Mutating an antibody Fv against a Streptomyces I36 peptidase inhibitor

The residue to get to know first is a lysine in a loop near the target's C-terminus, where it meets aspartates from the antibody's CDR-H3. The target is a Streptomyces protein of peptidase inhibitor family I36, or possibly one domain of it.

Target: MAGAWGVVGSAPAVSAEPGCEIRENSPHADWGGMSFPIDLYCTNTPGDVTSQSFFGSPVTGRMTKTTSWFVCWKIGAPHSGKNSVWYYTKGDEVVNNPGQQGWGYMPASALGTTKAPFPGLRKCSWG

Starting Fv: VH: QVQLQQSGPRLVRPSQTLSLTCAISGDSISTSDNFWSWIRQSPSRGLEWLGRTKLRPRPNNYYAVSVKSRITVNPDTSRNQFTLQLNSVTPEDTALYYCAREYDNQYGGDYFDYWGQGTLVTVSS VL: QSALTQPASVSGSPGQSITISCTGTSSDIGAINFVSWYQQHPDKAPKVLLYDVTKRASGVSSRFSGSKSGNTASLTISGLQAEDQADYHCSSYTYLDEMVFGGGTKLTVL

In silico complex, binder last:
């Protein structure tokens, strides 16, 4: 008898869509020492990581991976996803402003989910 | 229970600095995860959010674009209060000024759950 | 900067339901679900009723409900009571992550 358990649960993180989940024990710290105890681990389109939550701000990093972690969300400029949600993350390559270590924002349209902001991810404490 | 008590002058001359103080009881500005905001109300513009301060996890201020060149919001941890300074006032700054706690709704939008009593400030020659 | 448009006044009779609209743009109300509603009685500070479009603040009667469609958010008050006579303000965010308010609606209970 195969002991496969259904992954369907009543917990919010388990009800998350395929390819995107909240992880409660995956701490990160940014270039300035700001700590983030929870992340969203989610599929994404490769792209630029920008210093501000709008297109045209300086590119600090490049996200070349297609599954990445995102530590908080904030409001920024509207994008092709028809919302104003942007996610704070670290690109896997540093582009400009190396002291920022590739940290910056990606639009919610780059993530493999239509939920914005993703349930269970906290708003960035700076707003 | 959180309470916000405002103080400051009610008459300010044009070109001077408007200064108001908001004293907090029932919460701590140094340890709170919430923001501390100033909002004003006038007949011509209704309610206007002006700016906010927050100390945790690190000091952070954010000001409305319309006033950011003239505004400072300062926390005072020793007296458990925060202040508004608005420089170079004109008669258009005449309004009823409120301080408010901005609840940090970590999964959605913020909202103002506690308000001071309001201070009517007149800017007049 | 975005302006949120509310009717200047609405009226209703005790026991009726009324709806107050709050219209913004596709860049604010249309783009995010962070609409709040405040009740303000004369000479009093505002009091939050709803946040995140539909969620009631602590101690707020279930007679108050909220919704959003496109660029318009709505506050509905069912079973009108004399104490509901007040000004009502909506709020949302601009794309600059600034709070903005509607012009306010005076509700008269007849």
């Amino acid at each position: 008898m195969a002991g496969a358990w259904g992954v369907v649960g009543s917990a919010p993180a388990v009800s998350a869509e395929p390819g995107c989940e909240i992880r409660e024990n995956s701490p990160h710290a940014d270039w300035g020492g700001m700590s983030f105890p929870i992340d969203l681990y989610c599929t994404n389109t490769p792209g630029d990581v920008t210093s501000q939550s709008f297109f045209g701000s300086p590119v600090t990093g490049r996200m070349t991976k297609t599954t990445s972690w995102f530590v908080c969300w904030k409001i920024g400029a509207p994008h092709s996803g028809k919302n104003s949600v942007w996610y704070y993350t670290k690109g896997d390559e540093v582009v400009n402003n190396p002291g920022q270590q590739g940290w910056g924002y990606m639009p919610a349209s780059a993530l493999g989910t239509t939920k914005a902001p993703f349930p269970g991810l906290r708003k960035c404490s700076w707003g | 229970q959180v309470q916000l008590q405002q103080s400051g002058p009610r008459l300010v001359r044009p070109s001077q600095t408007l200064s108001l103080t908001c004293a907090i009881s029932g919460d701590s500005i140094s340890t709170s995860d919430n923001f501390w905001s100033w909002i004003r109300q006038s007949p011509s513009r209704g309610l206007e959010w002006l700016g906010r301060t927050k100390l945790r996890p690190r000091p952070n201020n954010y000001y409305a674009v319309s006033v950011k060149s003239r505004i400072t919001v300062n926390p005072d941890t020793s007296r458990n209060q925060f202040t508004l300074q608005l420089n170079s006032v004109t008669p258009e700054d005449t309004a009823l000024y409120y301080c408010a706690r901005e609840y940090d709704n970590q999964y959605g939008g913020d909202y103002f759950d506690y308000w001071g009593q309001g201070t009517l400030v007149t800017v007049s020659s | 900067q975005s302006a949120l448009t509310q009717p200047a006044s609405v009226s209703g009779s005790p026991g009726q339901s009324i709806t107050i609209s709050c219209t913004g743009t596709s860049s604010d109300i249309g783009a995010i679900n962070f609409v709040s509603w405040y009740q303000q009685h004369p000479d009093k500070a505002p009091k939050v009723l709803l946040y995140d479009v539909t969620k009631r603040a602590s101690g707020v009667s279930s007679r108050f409900s909220g919704s959003k469609s496109g660029n318009t958010a709505s506050l509905t008050i069912s079973g009108l009571q004399a104490e509901d006579q007040a000004d009502y303000h909506c709020s949302s965010y601009t794309y600059l992550d600034e709070m903005v308010f509607g012009g306010g609606t005076k509700l008269t209970v007849l």

All structures and binding changes here are computer predictions, with nothing measured at the bench. Numbering runs sequentially along each chain, and antibody residues are marked VH or VL.

That lysine is Lys123. Around it, VH covers target Gly120 to Trp126 and reaches Gly32 and Met34, while VL lies on a hydrophobic patch around target Trp73 and Ile75.

The first mutant has tyrosine in place of VH Arg58 and glutamine in place of VH Asn105, and the predicted verdict is detrimental. The arginine hydrogen-bonds to the backbone of target Gly32 and leans on Met34, while the asparagine only grazes Lys123. The mutant cannot be placed reliably, so I can't apportion the blame.

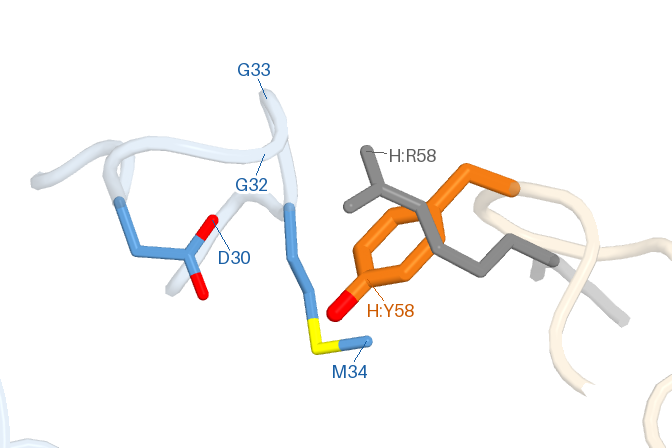
Tyrosine (orange) in place of VH Arg58 (gray), with target Asp30, Gly32, Gly33 and Met34 in blue. Each close-up shows one of several predicted models, with close polar atoms joined by dashes; the text goes by what most predictions agree on, which may be fewer bonds.

When threonine goes in place of VH Arg58 and valine in place of VH Tyr107, the modelled complex is far weaker. The tyrosine lies along target Gly120, Leu121 and Arg122. Both replacements are short and branched, so lost reach is plausible, though there is no dependable structure to check.

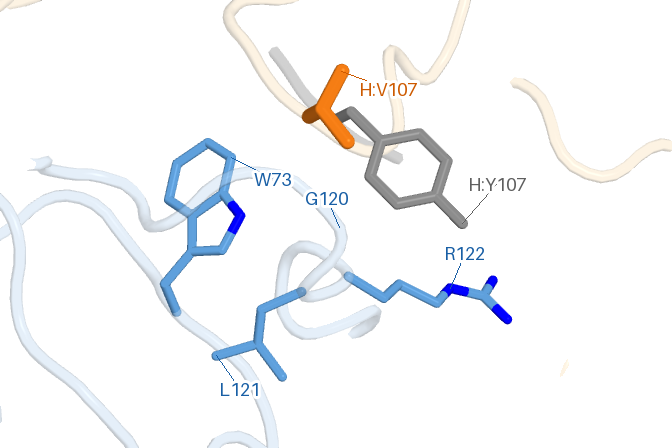
Valine in place of VH Tyr107, with target Trp73, Gly120, Leu121 and Arg122.

With glycine in place of VH Asp104, computed binding is essentially unaltered. The salt bridge to target Lys123 goes, but the backbone of VH Gly108 now hydrogen-bonds to that lysine, and VH Tyr107 reaches target Pro12. These gains may offset the loss. The aspartate stays.

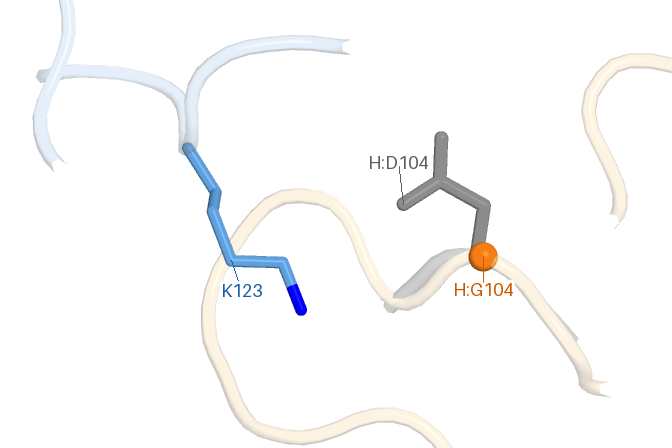
Glycine in place of VH Asp104, with target Lys123.

Judged against the best design so far, still the starting Fv, threonine in place of VL Tyr95 gives a looser predicted hold. The ring rests on target Ala77 and Pro78. Aromatic rings stack well on proline and threonine probably covers too little, but the mutant's placement is uncertain.

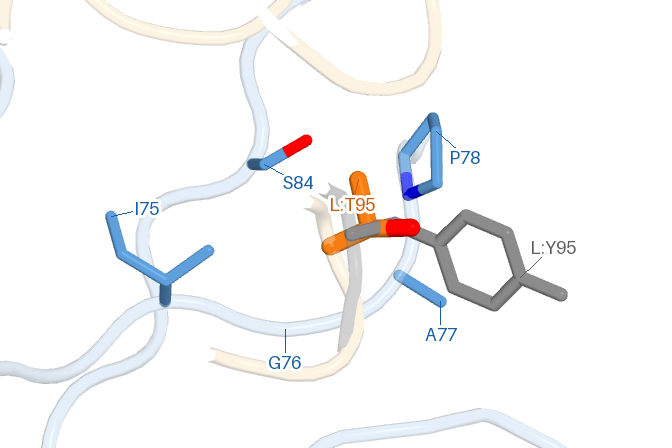
Threonine in place of VL Tyr95, with target Ile75, Gly76, Ala77 and Pro78.

Asparagine in place of VH Tyr107 is predicted to be severely detrimental. No convincing binding mode emerges, and this time the position is changed alone. Taken with the valine mutant, it suggests that target Gly120 to Arg122 needs a broad ring lying across it.

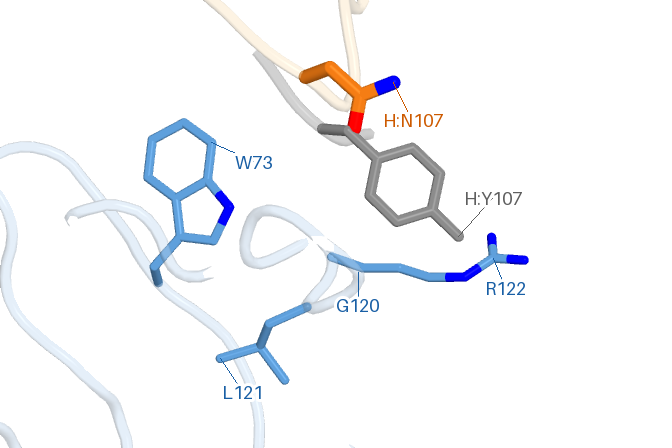
Asparagine in place of VH Tyr107, with target Trp73, Gly120, Leu121 and Arg122.

When histidine is introduced in place of VL Phe34, the complex is expected to be weaker. Phenylalanine nestles against target Trp73, Ile75 and Pro117. The new contacts can't be read with confidence, but a smaller, more polar ring is presumably a poorer partner for such a greasy patch.

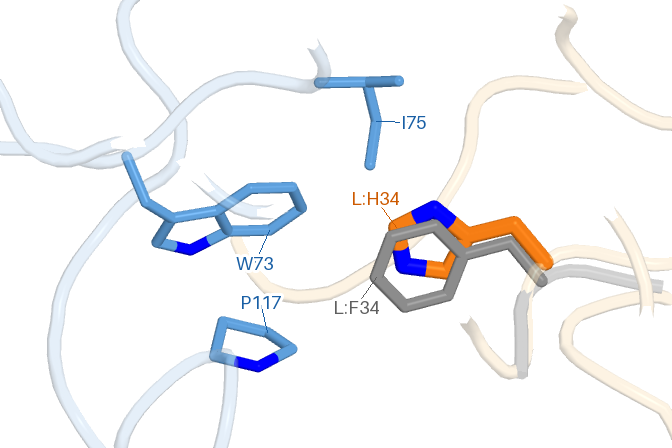
Histidine in place of VL Phe34, with target Trp73, Ile75 and Pro117.

For tyrosine in place of VH Arg58 plus valine in place of VH Gly108, computed binding is much weaker. The glycine just brushes target Trp73 and Lys123, and the mutant has no trustworthy pose. The drop exceeds that of the earlier mutant with the same tyrosine, so valine may crowd the site or strain the loop, though it is never tested alone.

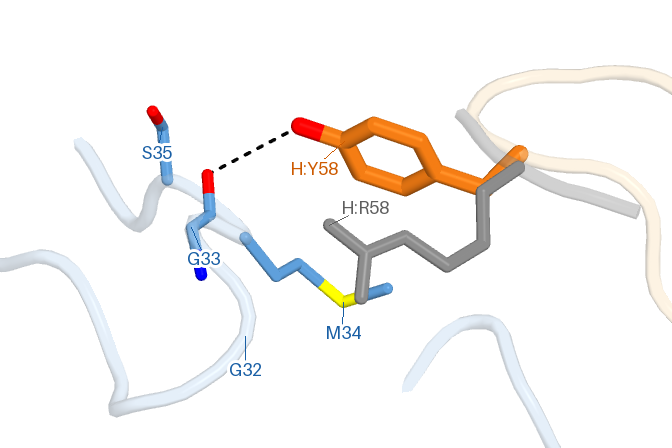
Tyrosine in place of VH Arg58, with target Gly32, Gly33, Met34 and Ser35.

Against the best design so far, isoleucine in place of VH Asn60 gives a firmer predicted hold. Oddly, it touches target Trp126 less than the asparagine does. The gains are nearby, where VH Lys54 and VH Tyr62 hydrogen-bond to the backbones of target Ser125 and Trp126, respectively, while across the interface VL Tyr93 leaves target Ile75. The benefit looks indirect, perhaps a reseating of CDR-H2. This mutation is carried forward.

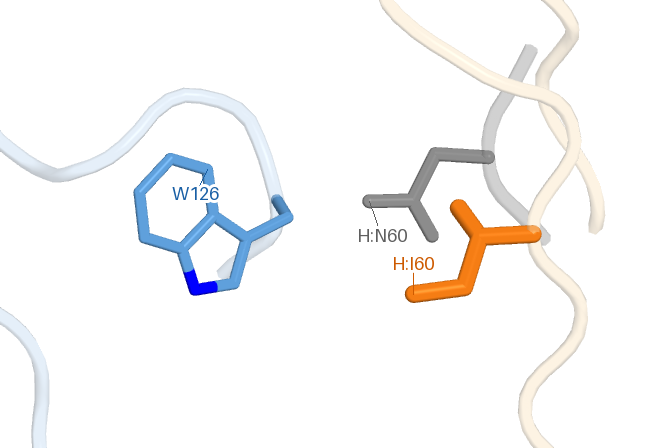
Isoleucine in place of VH Asn60, with target Trp126.

On that background, aspartate in place of VL Ala31 is predicted to be beneficial. The alanine touches target Asn83 and shares a backbone hydrogen bond with Ser84, whereas the aspartate lies against Lys82 and Asn83. A carboxylate near that lysine may help electrostatically, although no salt bridge between them is modelled. Elsewhere, VH Arg58 loses a salt bridge to target Asp30. This mutation is kept too.

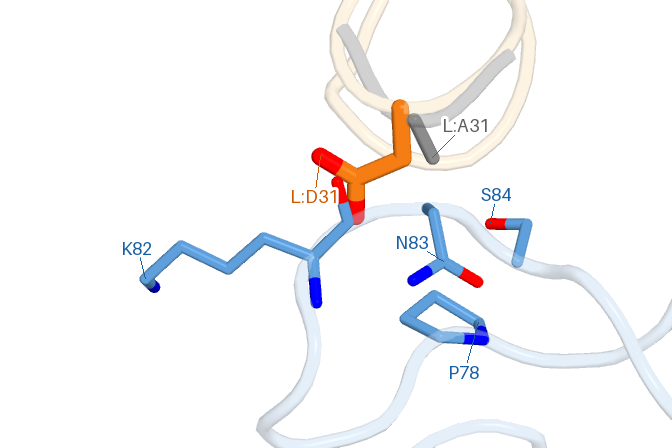
Aspartate in place of VL Ala31, with target Pro78, Lys82, Asn83 and Ser84.

When leucine goes in place of VH Gln106, the modelled complex is weaker. The backbone hydrogen bond with target Lys123 survives, but packing against Arg122 is lost. VH Pro57 also comes off target Ser125, and VH Tyr62 off Trp126, so the cost may be spread along the target's tail.

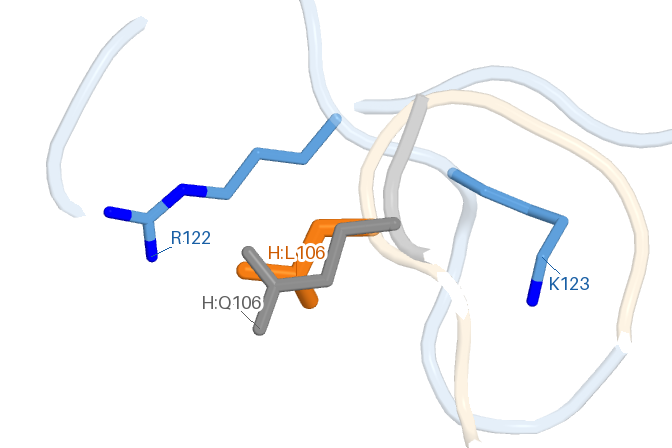
Leucine in place of VH Gln106, with target Arg122 and Lys123.

Computed for histidine in place of VL Tyr93, binding is about the same. At this stage the tyrosine only skims target Lys123, and histidine finds no lasting contact, so there is apparently little to lose. Tyrosine is retained.

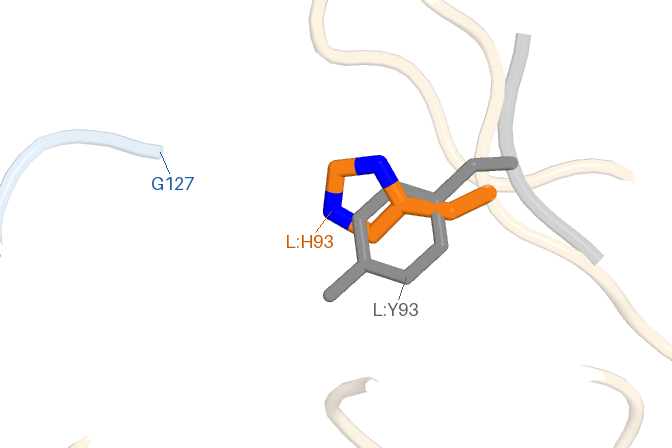
Histidine in place of VL Tyr93, with the old binder overlaid on the new pose and target Gly127 drawn.

Compared with the best design so far, leucine in place of VH Gln106 together with arginine in place of VL Glu98 has a firmer predicted hold. Leucine alone hurts on this same background, so the arginine appears to make the difference, by itself or in concert with the leucine.

Its own contacts don't explain why. The glutamate has no regular partner, and the arginine sits near target Lys74, a like charge. The leucine again keeps only its backbone bond. Elsewhere, VH Arg58 bonds to the target Gly32 backbone, the VH Asn105 backbone bonds to Lys123, and VL Tyr93 returns to Ile75, although VH Tyr62 stops packing against Trp126. A shift of the whole Fv is one possible reading. Both mutations go forward.

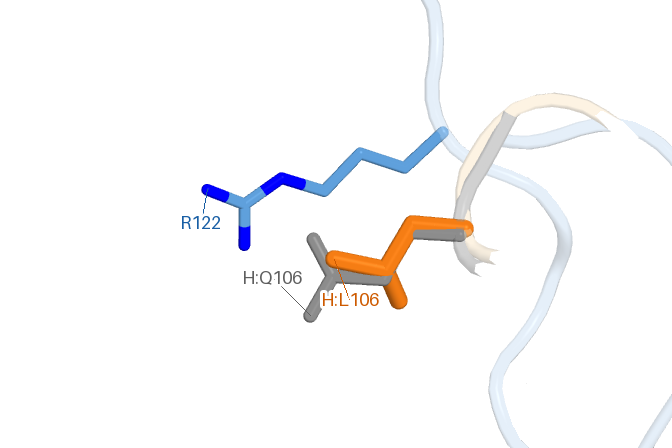
Leucine in place of VH Gln106, with target Arg122.

For serine in place of VH Arg58, the predicted verdict is detrimental. Arginine lies against target Gly32 and hydrogen-bonds to its backbone, while serine hardly reaches Met34. Serine can donate a hydrogen bond too, but is probably too short to deliver it here.

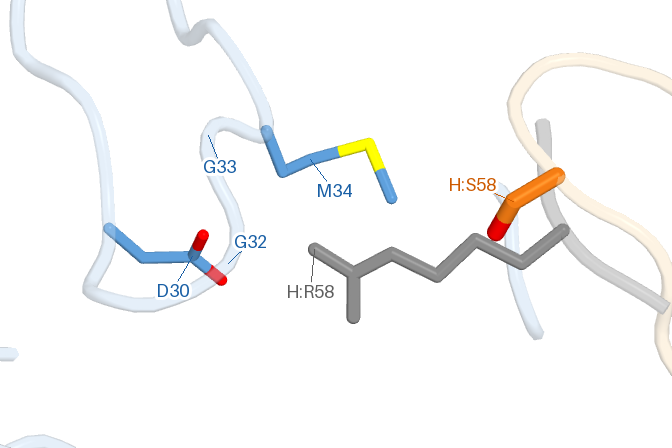
Serine in place of VH Arg58, with target Asp30, Gly32, Gly33 and Met34.

With alanine in place of VH Pro57 and aspartate in place of VH Leu106, the complex is expected to be weaker. The aspartate keeps the backbone bond to target Lys123 and adds packing and a salt bridge with Arg122. The alanine, however, gives up proline's contacts with target Met34 and Ser125. VH Arg58 also loses its bond to Gly32, VL Asp31 leaves Asn83, and VL Ile32 leaves Ile75. These losses seem to outweigh the new ion pair, though either mutation could cause them.

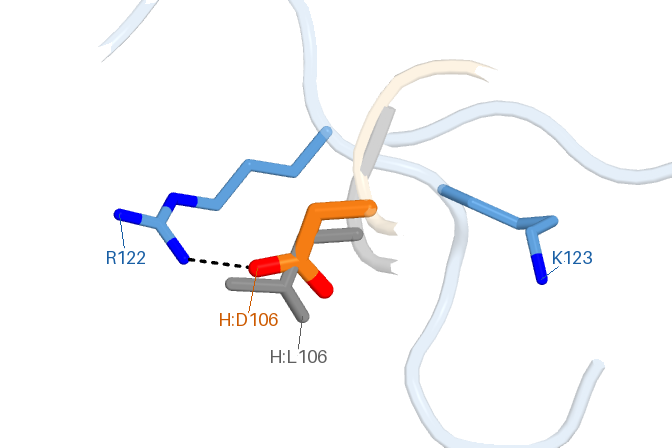
Aspartate in place of VH Leu106, with target Arg122 and Lys123.

With alanine back in place of VL Asp31, computed binding is much weaker. Contact with target Asn83 remains, but contact with Lys82 goes. The swap favors aspartate in both directions, which supports the idea that engaging this lysine matters.

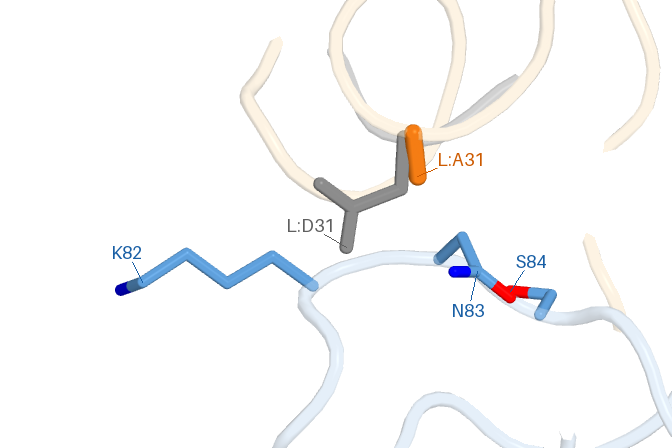
Alanine in place of VL Asp31, with target Lys82, Asn83 and Ser84.

The best design overall therefore carries VH Ile60, VH Leu106, VL Asp31 and VL Arg98. It is predicted to bind far better than the starting Fv, and its interface is modelled with confidence.

Final Fv: VH: QVQLQQSGPRLVRPSQTLSLTCAISGDSISTSDNFWSWIRQSPSRGLEWLGRTKLRPRPINYYAVSVKSRITVNPDTSRNQFTLQLNSVTPEDTALYYCAREYDNLYGGDYFDYWGQGTLVTVSS VL: QSALTQPASVSGSPGQSITISCTGTSSDIGDINFVSWYQQHPDKAPKVLLYDVTKRASGVSSRFSGSKSGNTASLTISGLQAEDQADYHCSSYTYLDRMVFGGGTKLTVL

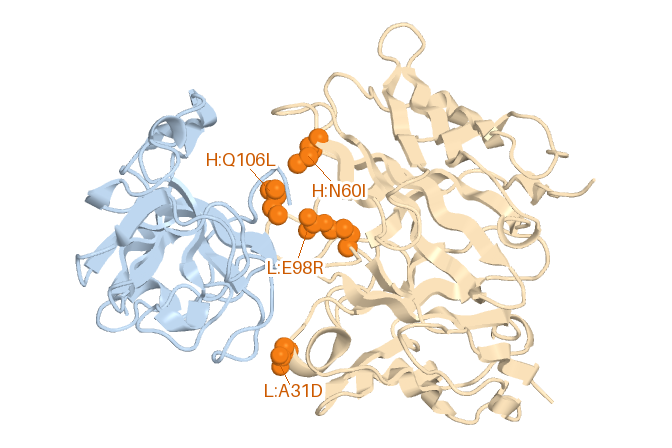
The whole final complex, with the target pale blue, the Fv pale orange and side chains that differ from the start as orange spheres.

So what does this target want? The predictions favor a CDR-H3 that surrounds target Lys123, using the carboxylates of VH Asp104 and VH Asp110 and the backbone at VH 105 and 106, though VH Asp104 looks dispensable. They favor large aromatics at VH 107 across target Gly120 to Arg122, at VL 34 on Trp73, Ile75 and Pro117, and at VL 95 around Ala77. VL 93 is more forgiving, at least of histidine.

At the edges, they favor aspartate at VL 31 beside target Lys82 and a long hydrogen-bond donor, arginine, at VH 58 for Gly32, with VH Pro57 next door on Met34 and Ser125. Isoleucine at VH 60 and arginine at VL 98 seem to help indirectly, and the latter is only seen alongside VH Leu106. They argue against shrinking the key aromatics or making them more polar, against shortening VH Arg58, and against counting on a new salt bridge when packing is lost around it.